# Changing a nanobody against flavodoxin, step by step

The target is flavodoxin from the PVC group of bacteria.

Target sequence: MEKVHVVYGSTTGTTETIALRLANDFGTRAINIAGADVSAFDAEVLLLGSSTWGCGDLQDDWYGGLDLLGNLDLSGKKVAVFGCGDSVGFPDTFCDALAILADKAVERGAELIGRLPASAFPGVSSRCLQDGRLIGLALDELNEPGETDGRIATFEESVRKDAAL

Starting nanobody (the binder, numbered sequentially rather than by an antibody scheme): QVQLVESGGGLVQAGGSLRLSCGASGTTLPIYGAGWYRQASGKQRELVASIASYGYTKYADSVKGRFTISRDNAKNTVYLQMNSLKPEDTAVYYCKAAFREGDVQFPYWGQGTQVTVSS

Folding the sequences together gives this model.
Amino acid sequence: MEKVHVVYGSTTGTTETIALRLANDFGTRAINIAGADVSAFDAEVLLLGSSTWGCGDLQDDWYGGLDLLGNLDLSGKKVAVFGCGDSVGFPDTFCDALAILADKAVERGAELIGRLPASAFPGVSSRCLQDGRLIGLALDELNEPGETDGRIATFEESVRKDAAL
Amino acid sequence: QVQLVESGGGLVQAGGSLRLSCGASGTTLPIYGAGWYRQASGKQRELVASIASYGYTKYADSVKGRFTISRDNAKNTVYLQMNSLKPEDTAVYYCKAAFREGDVQFPYWGQGTQVTVSS
């Protein structure tokens, strides 16, 4: 069983770019959920990534991925979530995909890790904020691309601490 | 130029049913994802139901089992079937839809339609 897997769904390549960067930084490979099987989730630490579309929906390929996760027991695994959204145009559903992935993983027994301070997005009122904190790495490449490097660094630090990496 | 027009609201007795429709005009783009929201007097607008481009649906806990969201892509229209209505469902109901061009999506809101449920 590998230590870390990065598993992502991407329509336009933005989330793929982030996934490849995370995979490089953790010394692993980014696995596209499109066409993946349950072996994509065969790691101790899972970084799950999706952009948010529509009215708070997962990237399309992840709906098959939810079916895969729904048949797994994730007890003993640690899960962090990441993804892109539009905090200005969709503040009520910004990065809701992260919550969908996190909720499914926790339902299947995983421990959610990699949470961040909510102050990064003070105007957002979506599901990516829980108990006064972001549930994972929420990015806005459309409106705030200059913040991405710092946000990734903070997320990686949080994941390494929470997973003892 | 893009307009979302809700219809199907009105006065109904508790226990009754209504079907809301939301049609898109002023665009050749199909609805990518959509949702129904409601706002009762003096309260914040809340999500009631949403439907993704591939048909996945989500519901607020207060309406699960009673409301069904659906779509007809040929008509570029989204529906909310509301059964077993309660006075607490009284609100203005708004359609929200996202339209997509390449890497960018755009949100639009309808004008709202009143639903009043009498006891």

Every structure below, and every gain, loss or tie, comes from computation rather than measurement.

## Step 1: Tyr54Arg/Asp103Ser

Tyr54Arg/Asp103Ser is predicted to bind far better than the starting design. In CDR2, Arg54 lies against target Asp60 as the tyrosine did, but its positive charge adds a salt bridge. In CDR3, Ser103 keeps the contact with target Thr12 while shedding a negative charge. Binder Lys58 also gains a hydrogen bond to the backbone of target Cys55 and is no longer near the like-charged target Arg127. Both changes plausibly suit an acidic surface, and both are carried forward in the current lead.

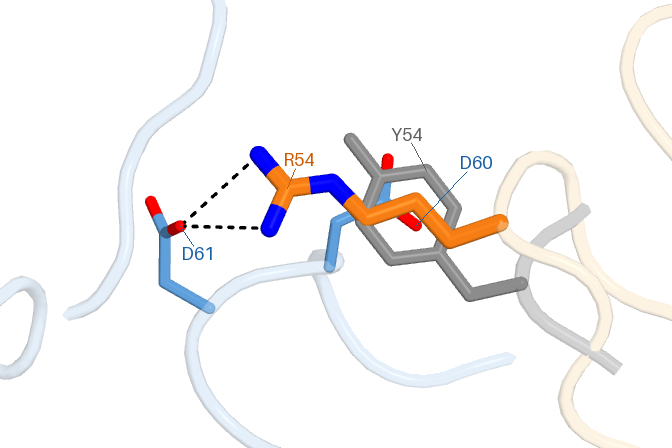
Tyr54Arg beside target Asp60 and Asp61, with the old side chain in gray, the new one in orange and target residues in blue. Here and below, any dashes link polar atoms that lie close in one sampled model; the discussion ignores those that don't recur across predictions.

## Step 2: Arg54Tyr/Gln105Glu

Arg54Tyr/Gln105Glu underperforms the current lead by a wide margin in silico, and no reliable complex emerges. The reversion removes the charge that paired with target Asp60. In the lead, Gln105 of CDR3 sits against target Trp53 and Phe90 and hydrogen-bonds to the backbone of Thr52 and Gly54. Glutamate has a similar shape but lacks the amide donor. Either loss could matter.

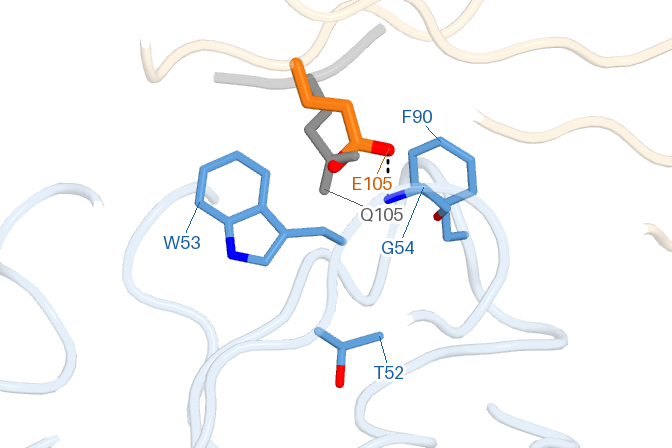
Gln105Glu with target Thr52, Trp53, Gly54 and Phe90.

## Step 3: Tyr32Trp/Gln105Tyr

With Tyr32Trp/Gln105Tyr, the nanobody is predicted to bind much worse and cannot be placed with confidence. Both original residues touch target Trp53, with Tyr32 reaching it from CDR1. Larger aromatic side chains may crowd that spot, and a rigid tyrosine is unlikely to reproduce the backbone hydrogen bonds of Gln105.

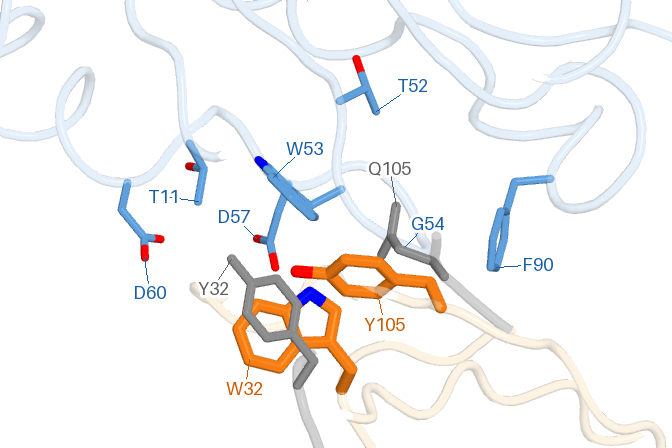
Gln105Tyr and Tyr32Trp around target Thr52, Trp53, Gly54 and Phe90.

## Step 4: Ser50Tyr/Ser53Ile

Ser50Tyr/Ser53Ile underperforms heavily in silico, leaving no trustworthy model of the complex. In the current lead, these CDR2 serines hydrogen-bond to target Asp57 and Asp60, respectively. Isoleucine cannot make such a bond with its side chain, and tyrosine may be too long to put its hydroxyl where serine's was.

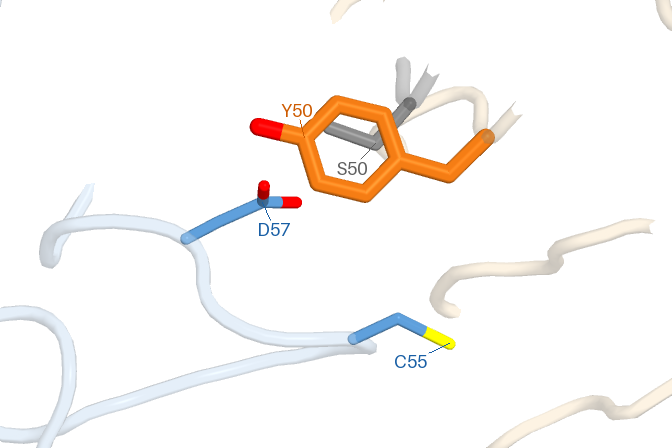
Ser50Tyr near target Cys55 and Asp57.

## Step 5: Ser53Asn/Arg54Lys

Ser53Asn/Arg54Lys outperforms the current lead in silico. Asn53 retains the hydrogen bond to target Asp60 and, being larger than serine, also rests against it. Lys54 stays positive and in contact with Asp60, though the salt bridge disappears. A closer fit around the aspartate may outweigh that loss. The pair is kept, making this the current lead.

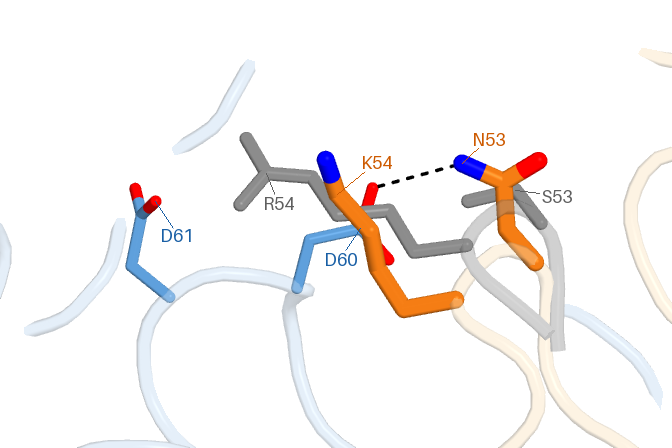
Arg54Lys and Ser53Asn beside target Asp60 and Asp61.

## Step 6: Tyr32Phe/Ser50Gln

The Tyr32Phe/Ser50Gln variant is predicted to bind far worse. Phe32 still meets target Trp53. Ser50 only grazes target Cys55 and Asp57 in the current lead, whereas Gln50 hydrogen-bonds to Asp57 and the Gly56 backbone.

The losses lie elsewhere. Binder Lys58 gives up its own bond to Gly56 and sits near target Arg127 again, framework Tyr37 loses its hydrogen bond to target Asp92, and binder Asn53 no longer rests against Asp60. The longer glutamine may displace its neighbors, though the missing tyrosine hydroxyl could also contribute.

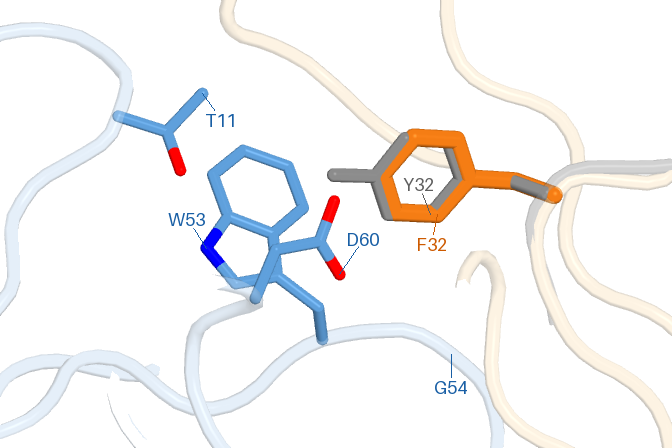
Tyr32Phe with target Thr11, Trp53, Gly54 and Asp60.

## Step 7: Ala34Ile/Ser103Asp

Ala34Ile/Ser103Asp underperforms in silico. Ile34 in CDR1 only brushes target Cys55, like the alanine, and Asp103 still touches target Thr12. Binder Pro107 picks up target Gly89, while binder Asn53 loses its close fit against Asp60. The restored negative charge may be unwelcome on this acidic target, but the bulk of isoleucine is another possible cause.

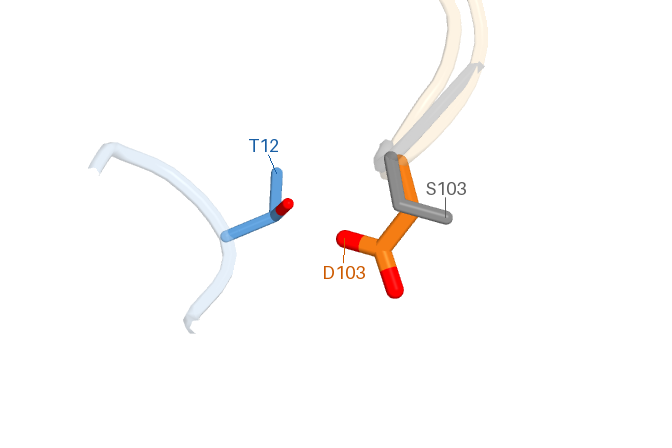
Ser103Asp next to target Thr12.

## Step 8: Tyr32Arg/Arg100Val

Next, Tyr32Arg/Arg100Val is predicted to bind worse than the current lead. Both positions stay in contact with target Trp53, and Arg32 even adds a salt bridge to target Asp60, so the contacts offer no clear explanation. Possibly the tyrosine ring in CDR1 and the long arginine in CDR3 cover the tryptophan better than their replacements do.

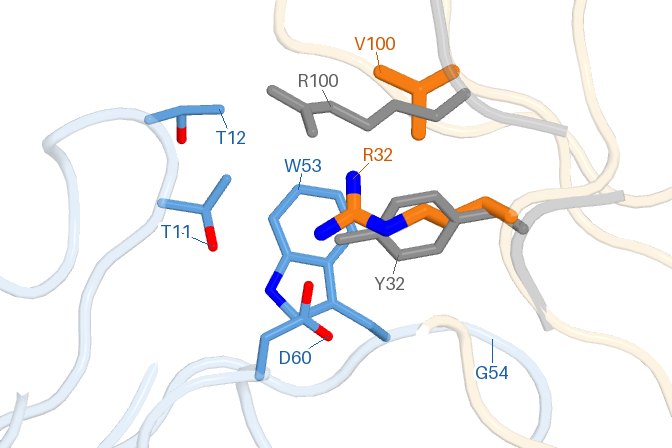
Tyr32Arg and Arg100Val around target Thr12, Trp53 and Asp60.

## Step 9: Tyr56Phe/Gln105Ser

Tyr56Phe/Gln105Ser underperforms sharply in silico, with no dependable binding arrangement. Tyr56 in CDR2 normally lies against the target's helical residues Tyr63 and Leu66, and phenylalanine preserves its ring. Serine is the more drastic change: although polar, it is probably too short to reach the target backbone or fill the space by Trp53 and Phe90.

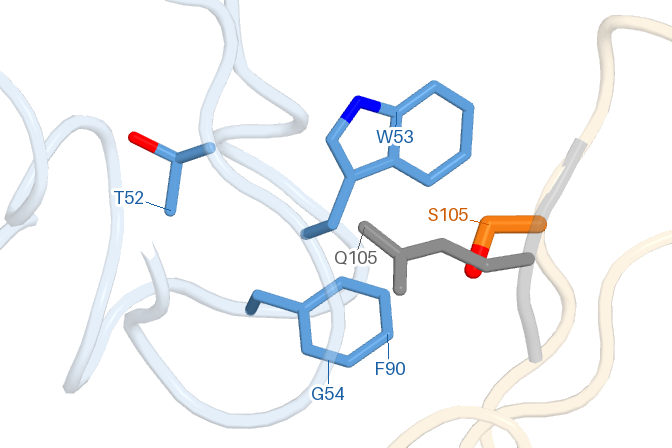
Gln105Ser with target Thr52, Trp53, Gly54 and Phe90.

## Step 10: Asn53Arg/Ser103Ala

Asn53Arg/Ser103Ala is predicted to bind about as well as the current lead, which stays in place. Arg53 trades the asparagine's hydrogen bond and close fit at target Asp60 for a salt bridge. Ala103 touches target Thr12 just as serine does. Unless opposing effects cancel, this suggests that Asp60 accepts either partner and that the Ser103 hydroxyl is dispensable.

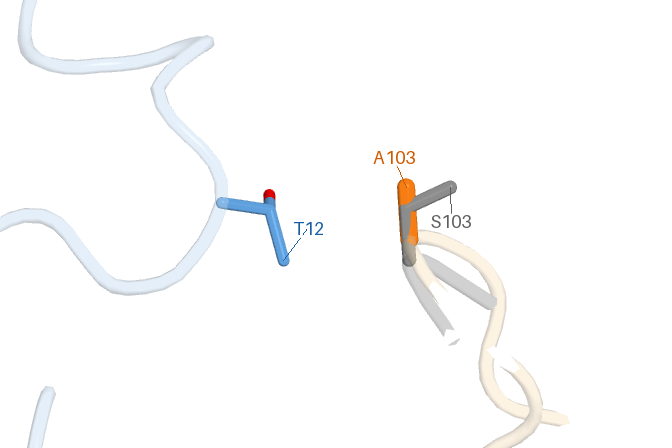
Ser103Ala next to target Thr12.

## Step 11: Lys54Arg/Gln105Tyr

For Lys54Arg/Gln105Tyr, the prediction is much worse binding and an uncertain placement on the target. Arg54 has already been accommodated beside target Asp60 in step 1. Suspicion therefore falls mainly on Tyr105, which puts a bulky ring where a slender amide reaches the backbone of target Thr52 and Gly54.

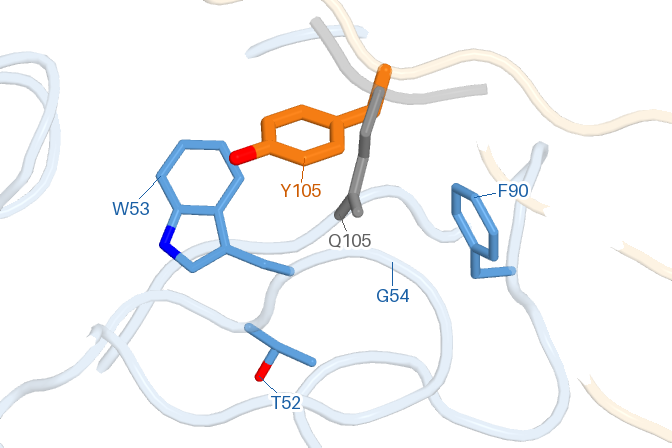
Gln105Tyr with target Thr52, Trp53, Gly54 and Phe90.

## Step 12: Lys58His/Gln105Ile

Lys58His/Gln105Ile greatly underperforms in silico and yields no convincing complex. In the current lead, Lys58 of CDR2 forms a salt bridge with target Asp57 and a hydrogen bond to the Gly56 backbone. Histidine is shorter and mostly uncharged, while the branched Ile105 has no polar tip. Polar anchors in both CDR2 and CDR3 are probably lost together.

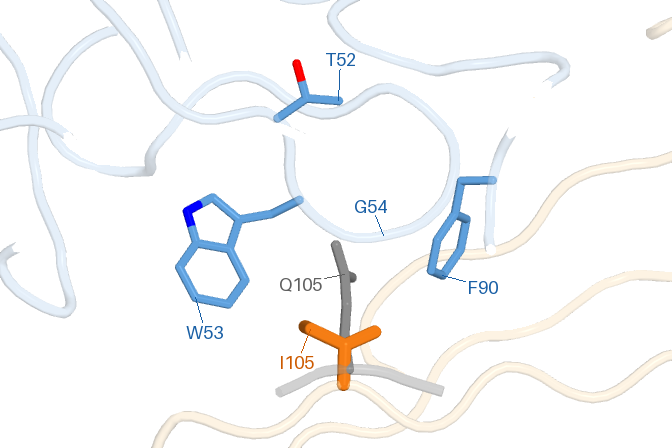
Gln105Ile with target Thr52, Trp53, Gly54 and Phe90.

## Step 13: Ala34Gly/Lys96Met

The design carrying Ala34Gly/Lys96Met is predicted to bind worse. Position 34 remains at the fringe of target Cys55. In CDR3, Met96 preserves the lysine's contacts with target Cys55 and Phe90 but cannot form its salt bridge to Asp92, and binder Tyr37 also lets go of that aspartate. Binder Arg45 pairs with Asp92 instead, and binder Ser50 hydrogen-bonds to target Asp57, apparently without making up the difference. The lost charge is a likely cause, though glycine may also loosen CDR1.

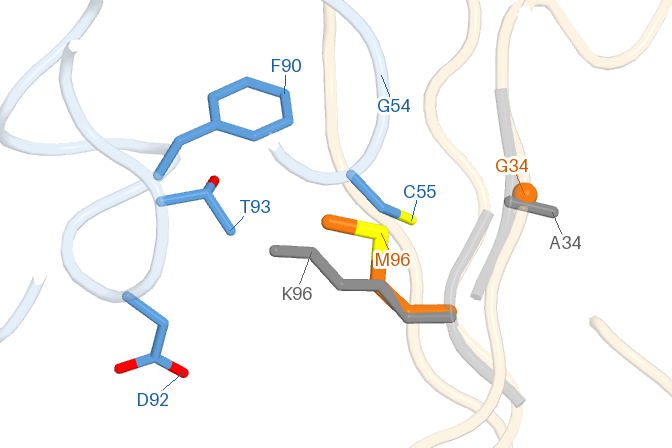
Lys96Met and Ala34Gly near target Cys55, Phe90 and Asp92.

## Step 14: Gln105Glu/Phe106Tyr

In silico, Gln105Glu/Phe106Tyr underperforms the current lead. Binder position 106 makes only glancing contact with target Phe90 with either ring. Glu105 still lies against target Trp53 and Phe90 and bonds to the Gly54 backbone, but the hydrogen bond to Thr52 is gone. That fits a need for glutamine's amide, which can both donate and accept hydrogen bonds, whereas a carboxylate only accepts.

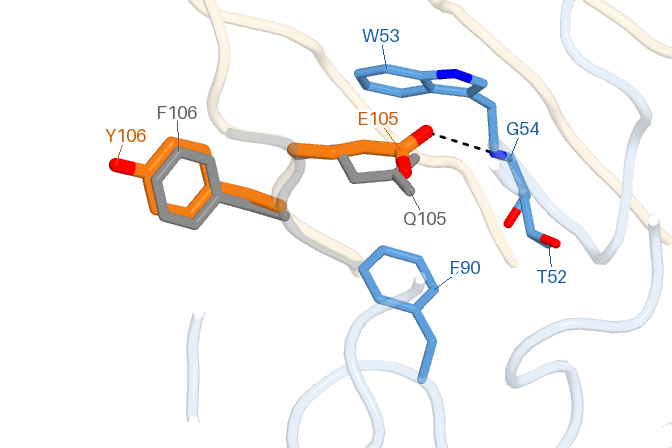
Gln105Glu and Phe106Tyr with target Thr52, Trp53, Gly54 and Phe90.

## Step 15: Tyr32Leu/Gln105Leu

Tyr32Leu/Gln105Leu is predicted to bind far worse, and its position on the target is unresolved. Leucine at 32 removes an aromatic partner of target Trp53, and at 105 it offers nothing to the backbone of target Thr52 and Gly54. Hydrophobic character alone seems insufficient around this tryptophan.

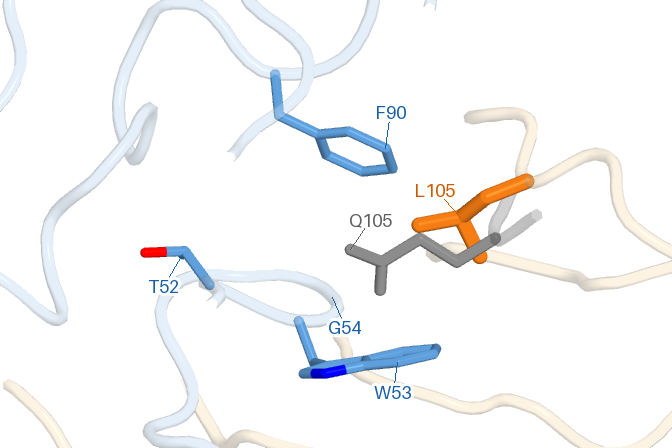
Gln105Leu with target Thr52, Trp53, Gly54 and Phe90.

## Step 16: Ser103Thr/Gln105Met

Ser103Thr/Gln105Met underperforms substantially in silico. Thr103 keeps the contact with target Thr12. Met105, unbranched like glutamine, still fits against target Trp53 and Phe90, but the backbone hydrogen bonds vanish. Binder Asn53 also loses its close fit at target Asp60, and binder Lys58 is again near target Arg127. Filling the space at 105 without its polar contacts appears inadequate.

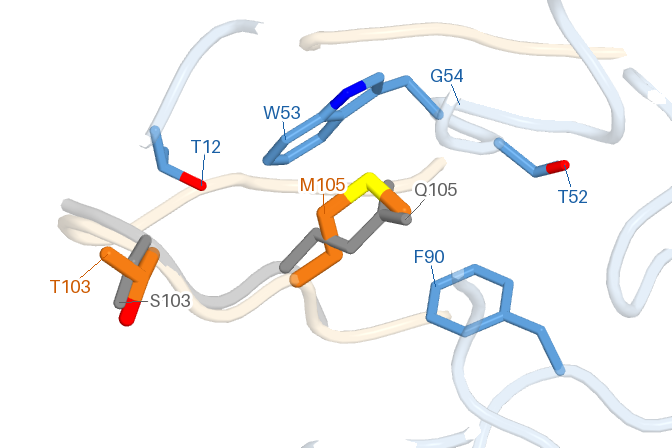
Gln105Met and Ser103Thr with target Thr12, Thr52, Trp53, Gly54 and Phe90.

## The best design and what flavodoxin wants

The best design is the lead from step 5, which differs from the start by Ser53Asn/Tyr54Lys/Asp103Ser. It is predicted to bind far better than the starting nanobody, with a confidently modelled interface.

Final sequence: QVQLVESGGGLVQAGGSLRLSCGASGTTLPIYGAGWYRQASGKQRELVASIANKGYTKYADSVKGRFTISRDNAKNTVYLQMNSLKPEDTAVYYCKAAFREGSVQFPYWGQGTQVTVSS

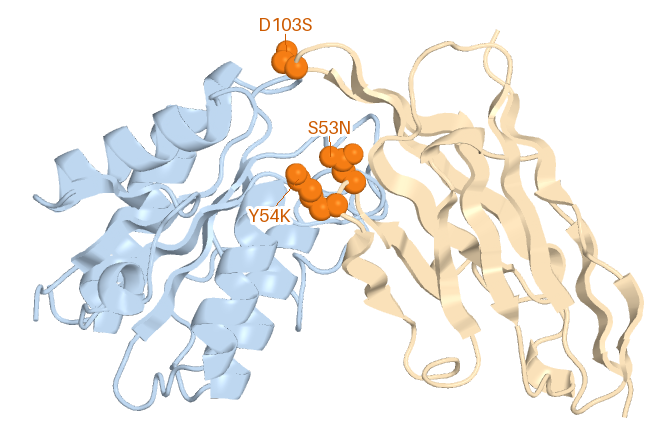
The final complex, with the target in pale blue, the binder in pale orange and the side chains that differ from the start as orange spheres.

Because the changes all come in pairs, preferences at single positions are inferences. The predictions most consistently favor keeping binder Gln105, which combines contact with target Trp53 and Phe90 with hydrogen bonds to the Thr52 and Gly54 backbone. Every design that replaces it, whether with an acidic, small, aromatic or aliphatic residue, underperforms in silico.

Around the target's aspartates, the predictions favor positive or hydrogen-bonding binder residues: Asn or Arg at 53 and Lys or Arg at 54 for Asp60, Lys58 for Asp57, and Lys96 with Tyr37 for Asp92. They also favor retaining binder Tyr32 and Arg100 on target Trp53, Tyr56 on target Tyr63 and Leu66, and a small neutral Ser or Ala at 103 beside target Thr12.

The predictions argue against acidic residues at binder positions 103 and 105, larger side chains at 50, and replacing Ala34. An added salt bridge or hydrogen bond is no guarantee of better predicted binding, especially if it disturbs the contacts already there.